Interviewer: A glutamate sits among the hydrophobic side chains of one strand in our target, the bacterial CRISPR-associated endonuclease Cas1. The target sequence is: MIKRIVEVSQAGTFLSVKLGQLVVRRDGQAVGQVPCEDIGVLLVDHTGVTYTHSVLTTLLEHGAAVVICNGQHHPAGMLMPMEGNSVQT

The starting nanobody is: QVQLQESGGGLVQAGDSLRLSCAASGRTDSILSMGWFRQAPGKEREFVAGILLRFGLTHYADFVKGRFTISRDNVKNTVYLQMNSLKPEDTAVYYCAADVPSAGPPYRIYDDYWGQGTQVTVSS

Backbone model:
């Protein structure tokens, strides 16, 4: 199955996870949500975006990657799922 | 909303070159990336090459490094795959793919769109 790319690029955006959903909040208001299992890549392209630790762990556990861009809007780094099952439980 | 049309496939001899084209039409101004995948009979579809249009950054699968080059024509909304030094192992259906937004601000979701594929056959 081909999973989706979700891009978040506006200052003041806060990401969290609730009931398996990535919840997108701006100015304290939930403006949308996306099932974490449907996400193949989360692209974060603004230094003013914040997120909880659980966003990272939940996405990685579903096999997604997280790409972090710098203030020049270029990819600066990536979080990838642990390879294989060698570190399970 | 976005249509992809591949062309340029065919039958060639080992060592030959071939250039594939993928013309994008429709709402092309929002495409994040374009690329090429291939699928040989009985195998899974595999990544070949991609270009991130925002920055012109290219990325290649290890097996094609040095032999294939992805490029774009800004005027024609077309992406090319130049394939040199072709081998029988390169025989496959080659698919063009694009990542296109299906939702906008305050966040974007990108879905992939695919062409119908073009056959490349490399004989010894």
């Amino acid at each position: 199955m081909i999973k989706r790319i979700v891009e978040v690029s506006q200052a003041g955006t806060f990401l969290s996870v609730k009931l398996g959903q990535l919840v997108v909040r701006r100015d304290g208001q939930a403006v949308g949500q996306v099932p974490c299992e449907d996400i193949g890549v989360l692209l974060v392209d603004h230094t003013g975006v914040t997120y909880t630790h659980s966003v990272l762990t939940t996405l990685l556990e579903h096999g997604a990657a997280v790409v972090i861009c710098n203030g020049q809007h270029h990819p600066a780094g990536m979080l990838m799922p642990m390879e294989g099952n060698s570190v399970q439980t | 909303q976005v249509q992809l049309q591949e062309s340029g496939g065919g039958l060639v001899q080992a060592g030959d070159s071939l250039r594939l084209s993928c013309a994008a039409s429709g709402r092309t101004d929002s495409i994040l990336s374009m690329g090429w995948f291939r699928q040989a009979p009985g195998k899974e579809r595999e990544f070949v090459a991609g270009i991130l249009l925002r920055f012109g950054l290219t990325h290649y699968a290890d097996f094609v490094k040095g032999r294939f080059t992805i490029s774009r024509d800004n005027v024609k909304n077309t992406v090319y795959l130049q394939m040199n030094s072709l081998k029988p192992e390169d025989t496959a259906v080659y698919y063009c793919a694009a990542d296109v937004p299906s939702a906008g601000p305050p966040y974007r979701i990108y879905d992939d769109y695919w062409g119908q594929g073009t056959q490349v056959t490399v004989s010894s």

How does it meet that glutamate?

Designer: That is target E7. The binder's R54 makes a salt bridge to it, while its R108 and Y110 form backbone hydrogen bonds with target E7 and I5, respectively. All structures and outcomes here are computed, not measured.

Interviewer: What's the verdict on the binder mutant R54W+F55Q?

Designer: Unfavourable, with weaker predicted binding, so the start remains our baseline. In CDR2, R54 pairs with target E7 and D45, and F55 rests against target H73, H74 and P75. The mutant has no reliable pose, but losing both a charge and a hydrophobic ring plausibly hurts.

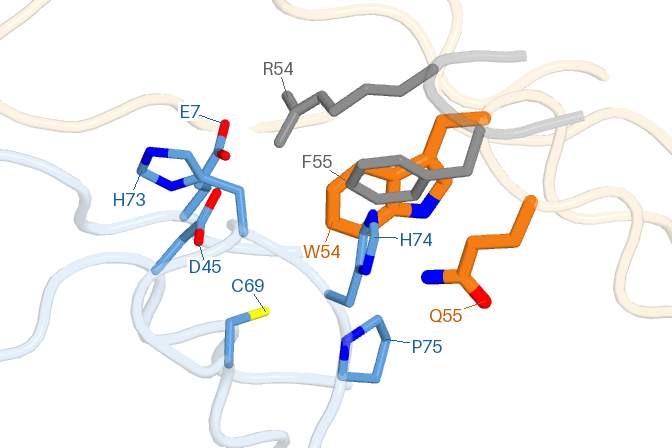
R54W+F55Q near target E7, D45, H73 and P75, with old side chains gray, new ones orange and target residues blue. The close-ups each come from a single predicted structure, whose polar contacts are dashed; some don't hold up in repeat predictions, and the text doesn't count them.

Interviewer: Give me a call on D99R+Y110Q+D112Y: keep, cut, or indifferent?

Designer: Cut; modelled binding worsens. In CDR3, D99 and Y110 touch target I5, D112 touches target I2, and Y110 hydrogen-bonds to target E7. The new contacts are uncertain, though glutamine may cover that strand less well than tyrosine.

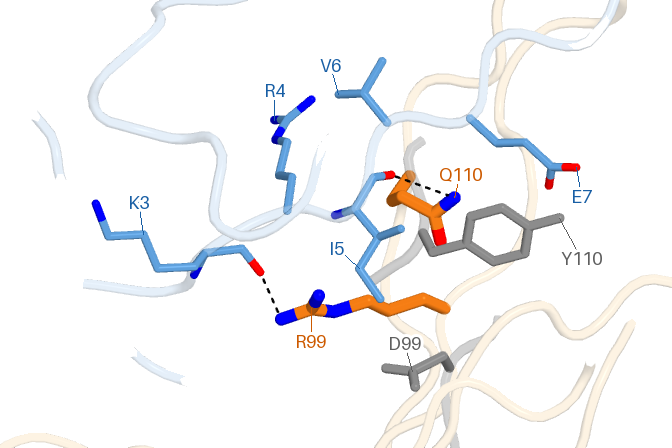
Y110Q and D99R beside target R4, I5 and E7.

Interviewer: After D29S+L32I+Y107V, does binding go down?

Designer: No, it is predicted to rise, making this the baseline. In CDR1, position 29 still has no stable contact and I32 keeps target I5. In CDR3, tyrosine's contacts with target V8, V24 and G32 shrink to V24 alone. The pose shifts, bringing binder F55 onto target L43 and C69. That hydrophobic seating may help, though no swap is isolated.

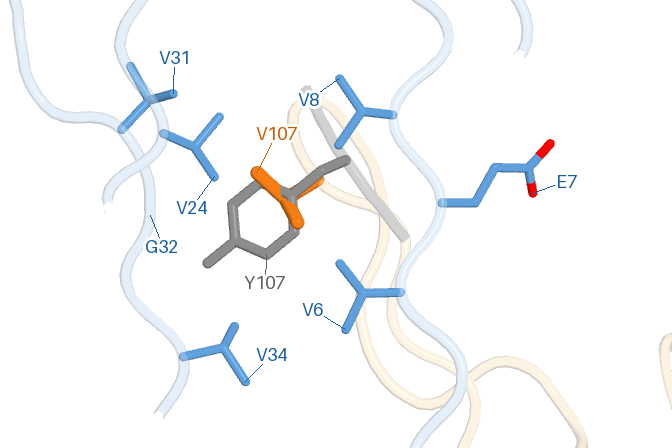
Y107V among target V8, V24 and G32.

Interviewer: Say whether F55L+G56D raises binding.

Designer: It doesn't; it lowers predicted binding. F55 lies against target L43, C69 and P75, while its neighbour G56 has no regular partner. The mutant cannot be placed with confidence, so the cause is unclear.

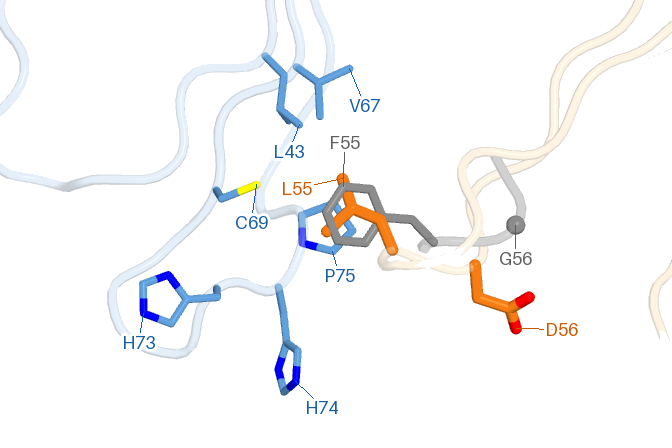
F55L+G56D near target L43, C69 and P75.

Interviewer: What's the verdict on P106M+R108Y+D111Y?

Designer: Very unfavourable, with much weaker computed binding and no dependable pose. In CDR3, P106 meets target R26 and V31, while R108 and D111 form salt bridges with target E7 and R4. Tyrosine can replace neither charge, which may contribute.

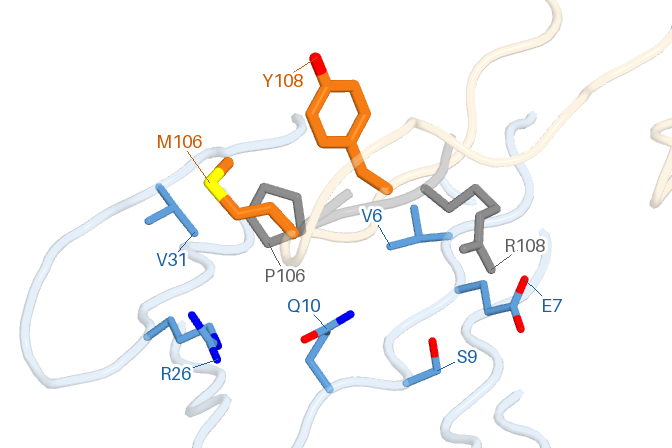
P106M and R108Y near target E7, R26 and V31.

Interviewer: Keep, cut, or indifferent on R108K+D111W?

Designer: Cut; expected binding falls sharply, and the pose is unresolved. Lysine retains a positive charge for target E7, whereas tryptophan removes the acid facing target R4. I suspect the latter, but the swaps come together.

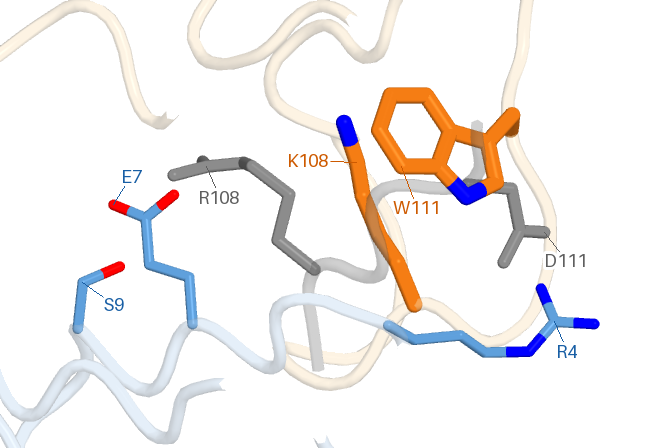
R108K+D111W beside target R4 and E7.

Interviewer: Does binding drop with L57M+P106R+Y110I?

Designer: Yes, steeply, in the prediction. The baseline has CDR2's L57 on target P75, P106 on target R26 and V31, and Y110 along target I5 and E7. Without a trustworthy new pose, I can only suggest that arginine repels target R26 and isoleucine lacks tyrosine's reach and hydroxyl.

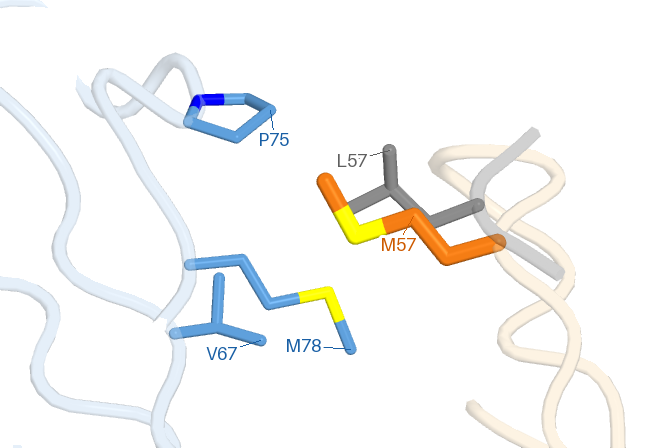
L57M near target V67, P75 and M78.

Interviewer: Say whether F55L+G56D+P101L raises binding.

Designer: It does, by a large predicted margin, and becomes the baseline. L55 retains target L43, C69 and P75. Binder F37, L57 and V107 gain target I2, V67 and V6, respectively, while P106 loses target R26. The first two swaps score worse without P101L on the same baseline, so that CDR3 swap makes the difference here. Yet neither position 101 nor 56 holds a steady contact, before or after. Removing proline may let the loop settle differently.

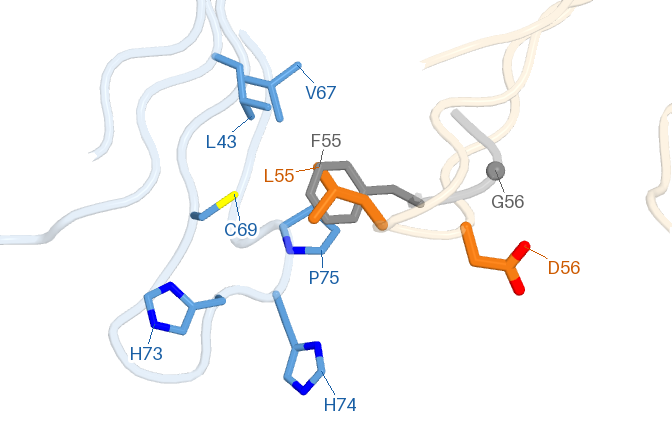
F55L and G56D near target L43, V67, C69 and P75.

Interviewer: Your verdict on L55A+P106H+I109Y?

Designer: Unfavourable, with far weaker modelled binding and no clear placement. P106 touches target V31, and I109 target R4 and V6. Larger rings may crowd those spots, while alanine probably underfills the hydrophobic patch that L55 covers.

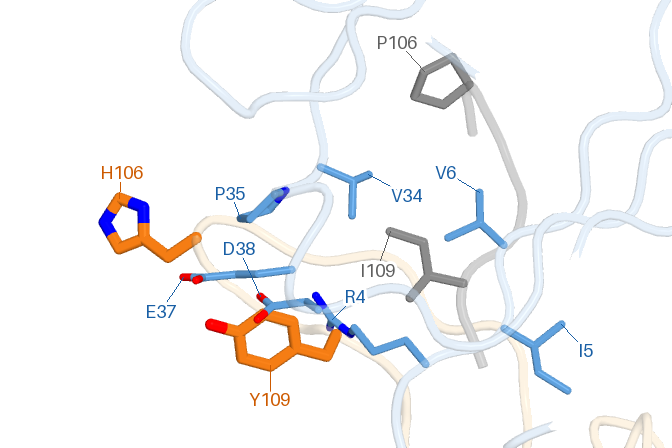
I109Y and P106H, laid onto the earlier design's pose, near target R4, V6 and V34.

Interviewer: Give me a call on S33D+D99Q+D111N.

Designer: Cut; predicted binding worsens greatly. CDR1's S33 grazes target I5, D99 rests on it, and D111 pairs with target R4. The new arrangement is uncertain, but neutralising D111 or putting an acid near that isoleucine could be costly.

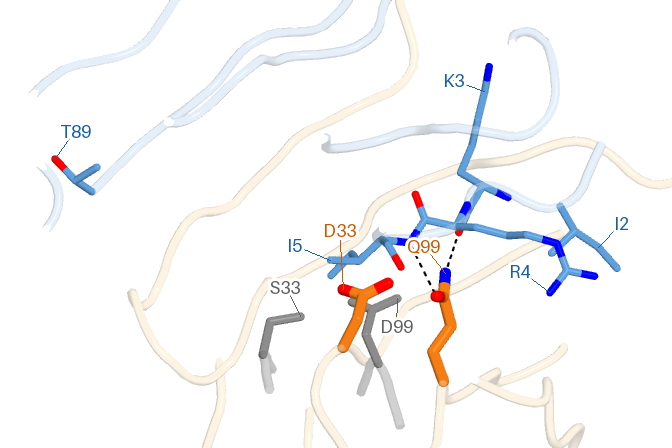
D99Q and S33D near target K3, R4 and I5.

Interviewer: After S33R+L57P+Y110R, does binding go down?

Designer: Yes, computed binding falls a long way, with no convincing pose. L57 now covers target V67 and M78, and proline could distort its loop. The other swaps put charges where S33 and Y110 meet target I5, probably a poor match for its hydrophobic side chain.

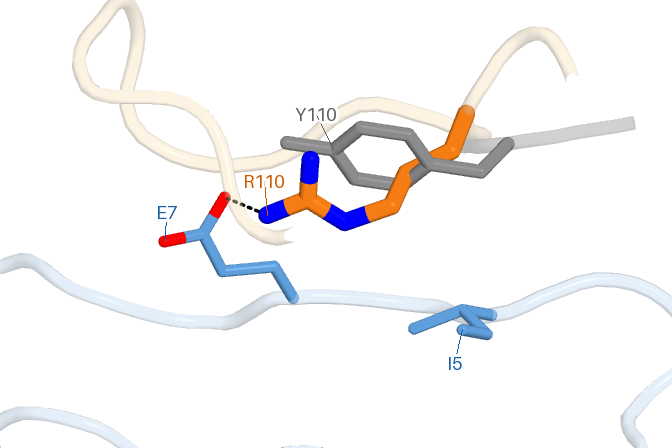
Y110R beside target I5 and E7.

Interviewer: Does D99S+D112N raise binding?

Designer: It does in the prediction, so both swaps join the baseline. S99 keeps target I5, while N112 keeps target I2 and adds a hydrogen bond to target K3's backbone. That bond may help, as may shedding two charges beside hydrophobic residues.

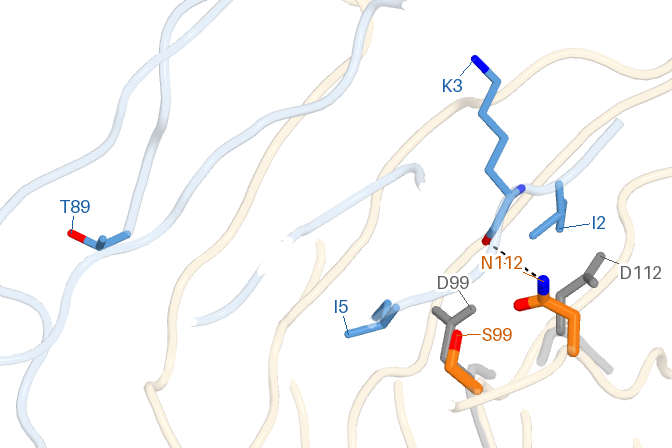
D99S+D112N near target I2, K3 and I5.

Interviewer: What's the verdict on S33A+P105T?

Designer: Favourable: modelled binding improves, and both carry forward. A33, like serine, only brushes target I5. In CDR3, P105's faint touch on target Q10 disappears, but binder P106 gains a backbone hydrogen bond to target R26. A small loop adjustment could explain the gain.

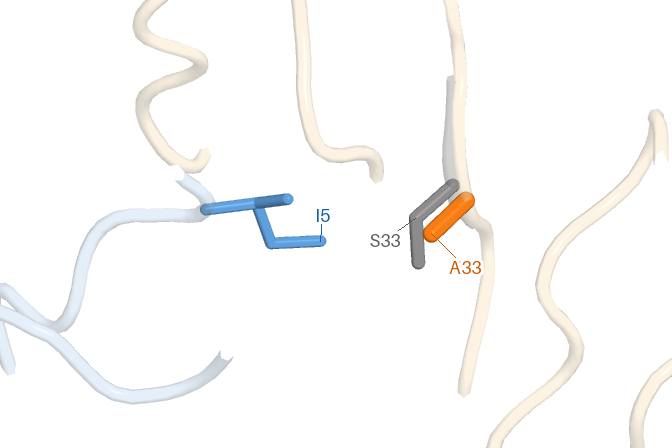
S33A beside target I5.

Interviewer: Keep, cut, or indifferent on R108V+I109Q?

Designer: Cut; expected binding is much worse. R108 holds target E7 through backbone, packing and charge, and I109 leans on target R4. No reliable pose emerges, but valine gives up reach and charge, and glutamine may pack less well than isoleucine.

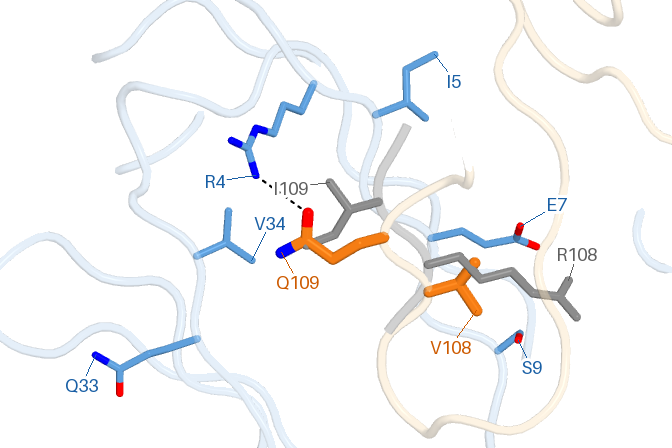
R108V+I109Q near target R4, E7 and V34.

Interviewer: Is binding lower with H59Y+I109Y?

Designer: Yes, it is predicted to fall. CDR2's position 59 trades target M80 for M1 and M78, and Y109 adds target V6 and V34 to R4. However, binder V107 loses target V6 and V8, and P106 loses its bond to target R26. The added bulk may displace more useful contacts.

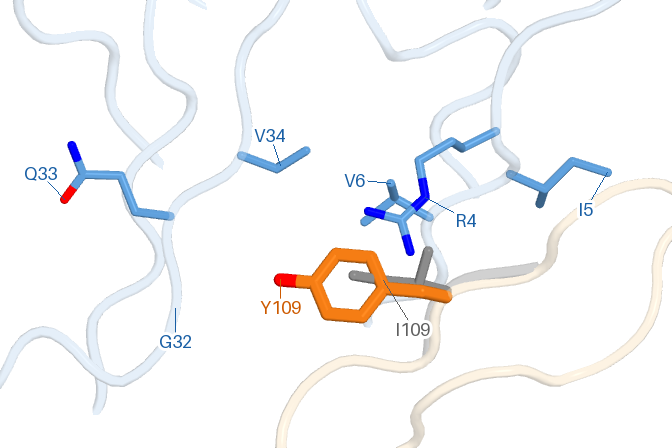
I109Y among target R4, V6 and V34.

Interviewer: Say whether I32F+Y110L+N112T raises binding.

Designer: It doesn't; computed binding drops heavily, leaving the pose in doubt. N112 now only skims target K3, while I32 and Y110 both press on target I5. Reshaping that pair may spoil the fit, and leucine offers target E7 no side-chain hydrogen bond.

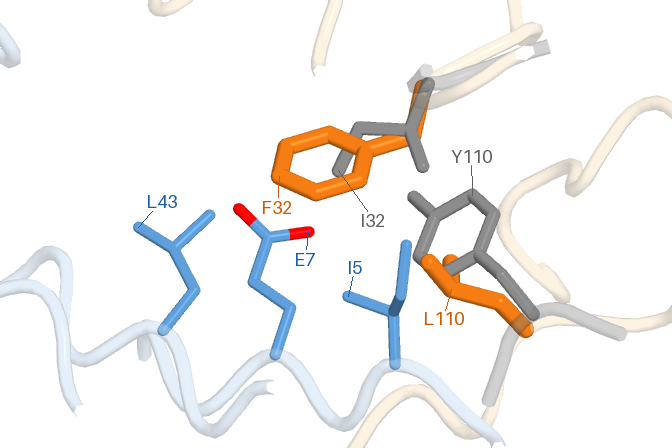
Y110L and I32F near target I5, E7 and L43.

Interviewer: Your verdict on D56G+P106G+R108K?

Designer: Unfavourable, with weaker predicted binding. Position 56 still has no steady partner. G106 keeps the bond to target R26 but loses V31, and K108 keeps its backbone bond and packing with target E7 but lacks the salt bridge. Binder H59 and V107 lose target M80 and V8, though I109 gains target V34. Thinner packing overall is a plausible cause.

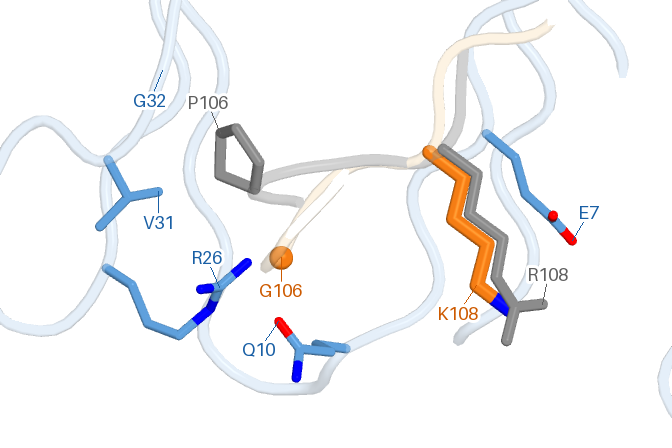
R108K and P106G near target E7, R26 and V31.

Interviewer: Give me a call on S99A+R108K.

Designer: Indifferent; modelled binding is about flat, so the baseline stays. A99 still touches target I5, and binder F37 gains target M1. K108 again holds target E7 without the salt bridge. That bridge may be dispensable, unless the other changes compensate.

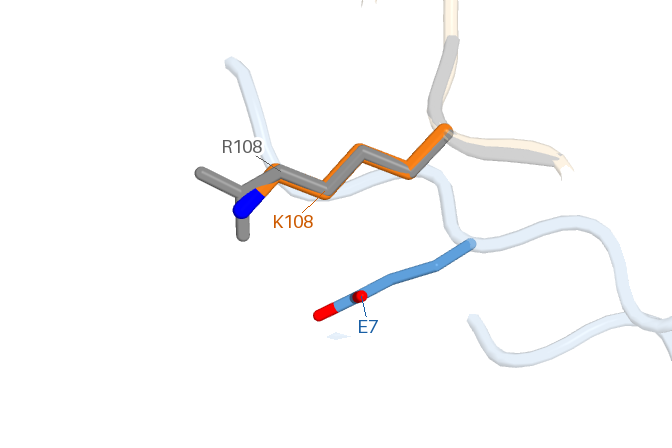
R108K beside target E7.

Interviewer: Which design comes out best?

Designer: The one carrying D29S+L32I+S33A+F55L+G56D+D99S+P101L+P105T+Y107V+D112N. It has a confidently modelled interface and is predicted to bind far better than the start. Its sequence is: QVQLQESGGGLVQAGDSLRLSCAASGRTSSIIAMGWFRQAPGKEREFVAGILLRLDLTHYADFVKGRFTISRDNVKNTVYLQMNSLKPEDTAVYYCAASVLSAGTPVRIYDNYWGQGTQVTVSS

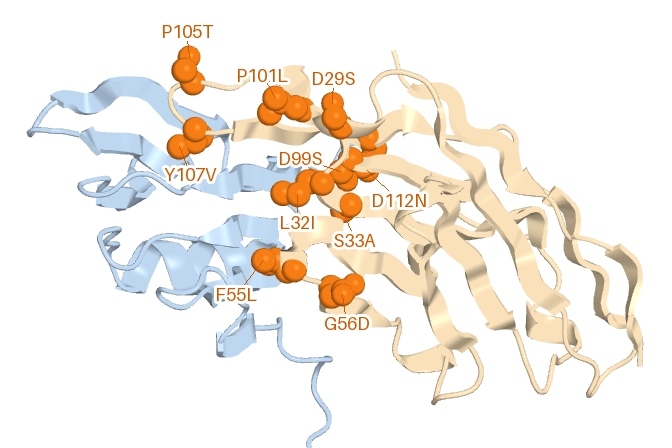
The whole final complex, with the target pale blue, the binder pale orange and side chains that differ from the start as orange spheres.

Interviewer: So what does this target want from a binder?

Designer: The predictions favour a CDR3 that pairs backbone to backbone with target I5 and E7. Along it, they favour a long positive side chain at binder 108, isoleucine at 109, tyrosine at 110, and an acid at 111 for target R4. Binder R54 supplies the charge for target E7 and D45.

Around that core, moderately sized hydrophobic side chains suit the models: binder I32 on target I5, L55 on target L43, C69 and P75, L57 on target V67 and M78, P106 on target V31, and V107 on target V6, V8 and V24. Small uncharged residues fit binder 33 and 99, and leucine at 101 helps without a steady contact.

Most swaps come in groups, so single-position lessons remain inferences. Still, the predictions argue against removing the charges at binder 54 and 111, replacing its P106 or Y110, charging position 33, or adding aromatic bulk at 108, 109 and 111.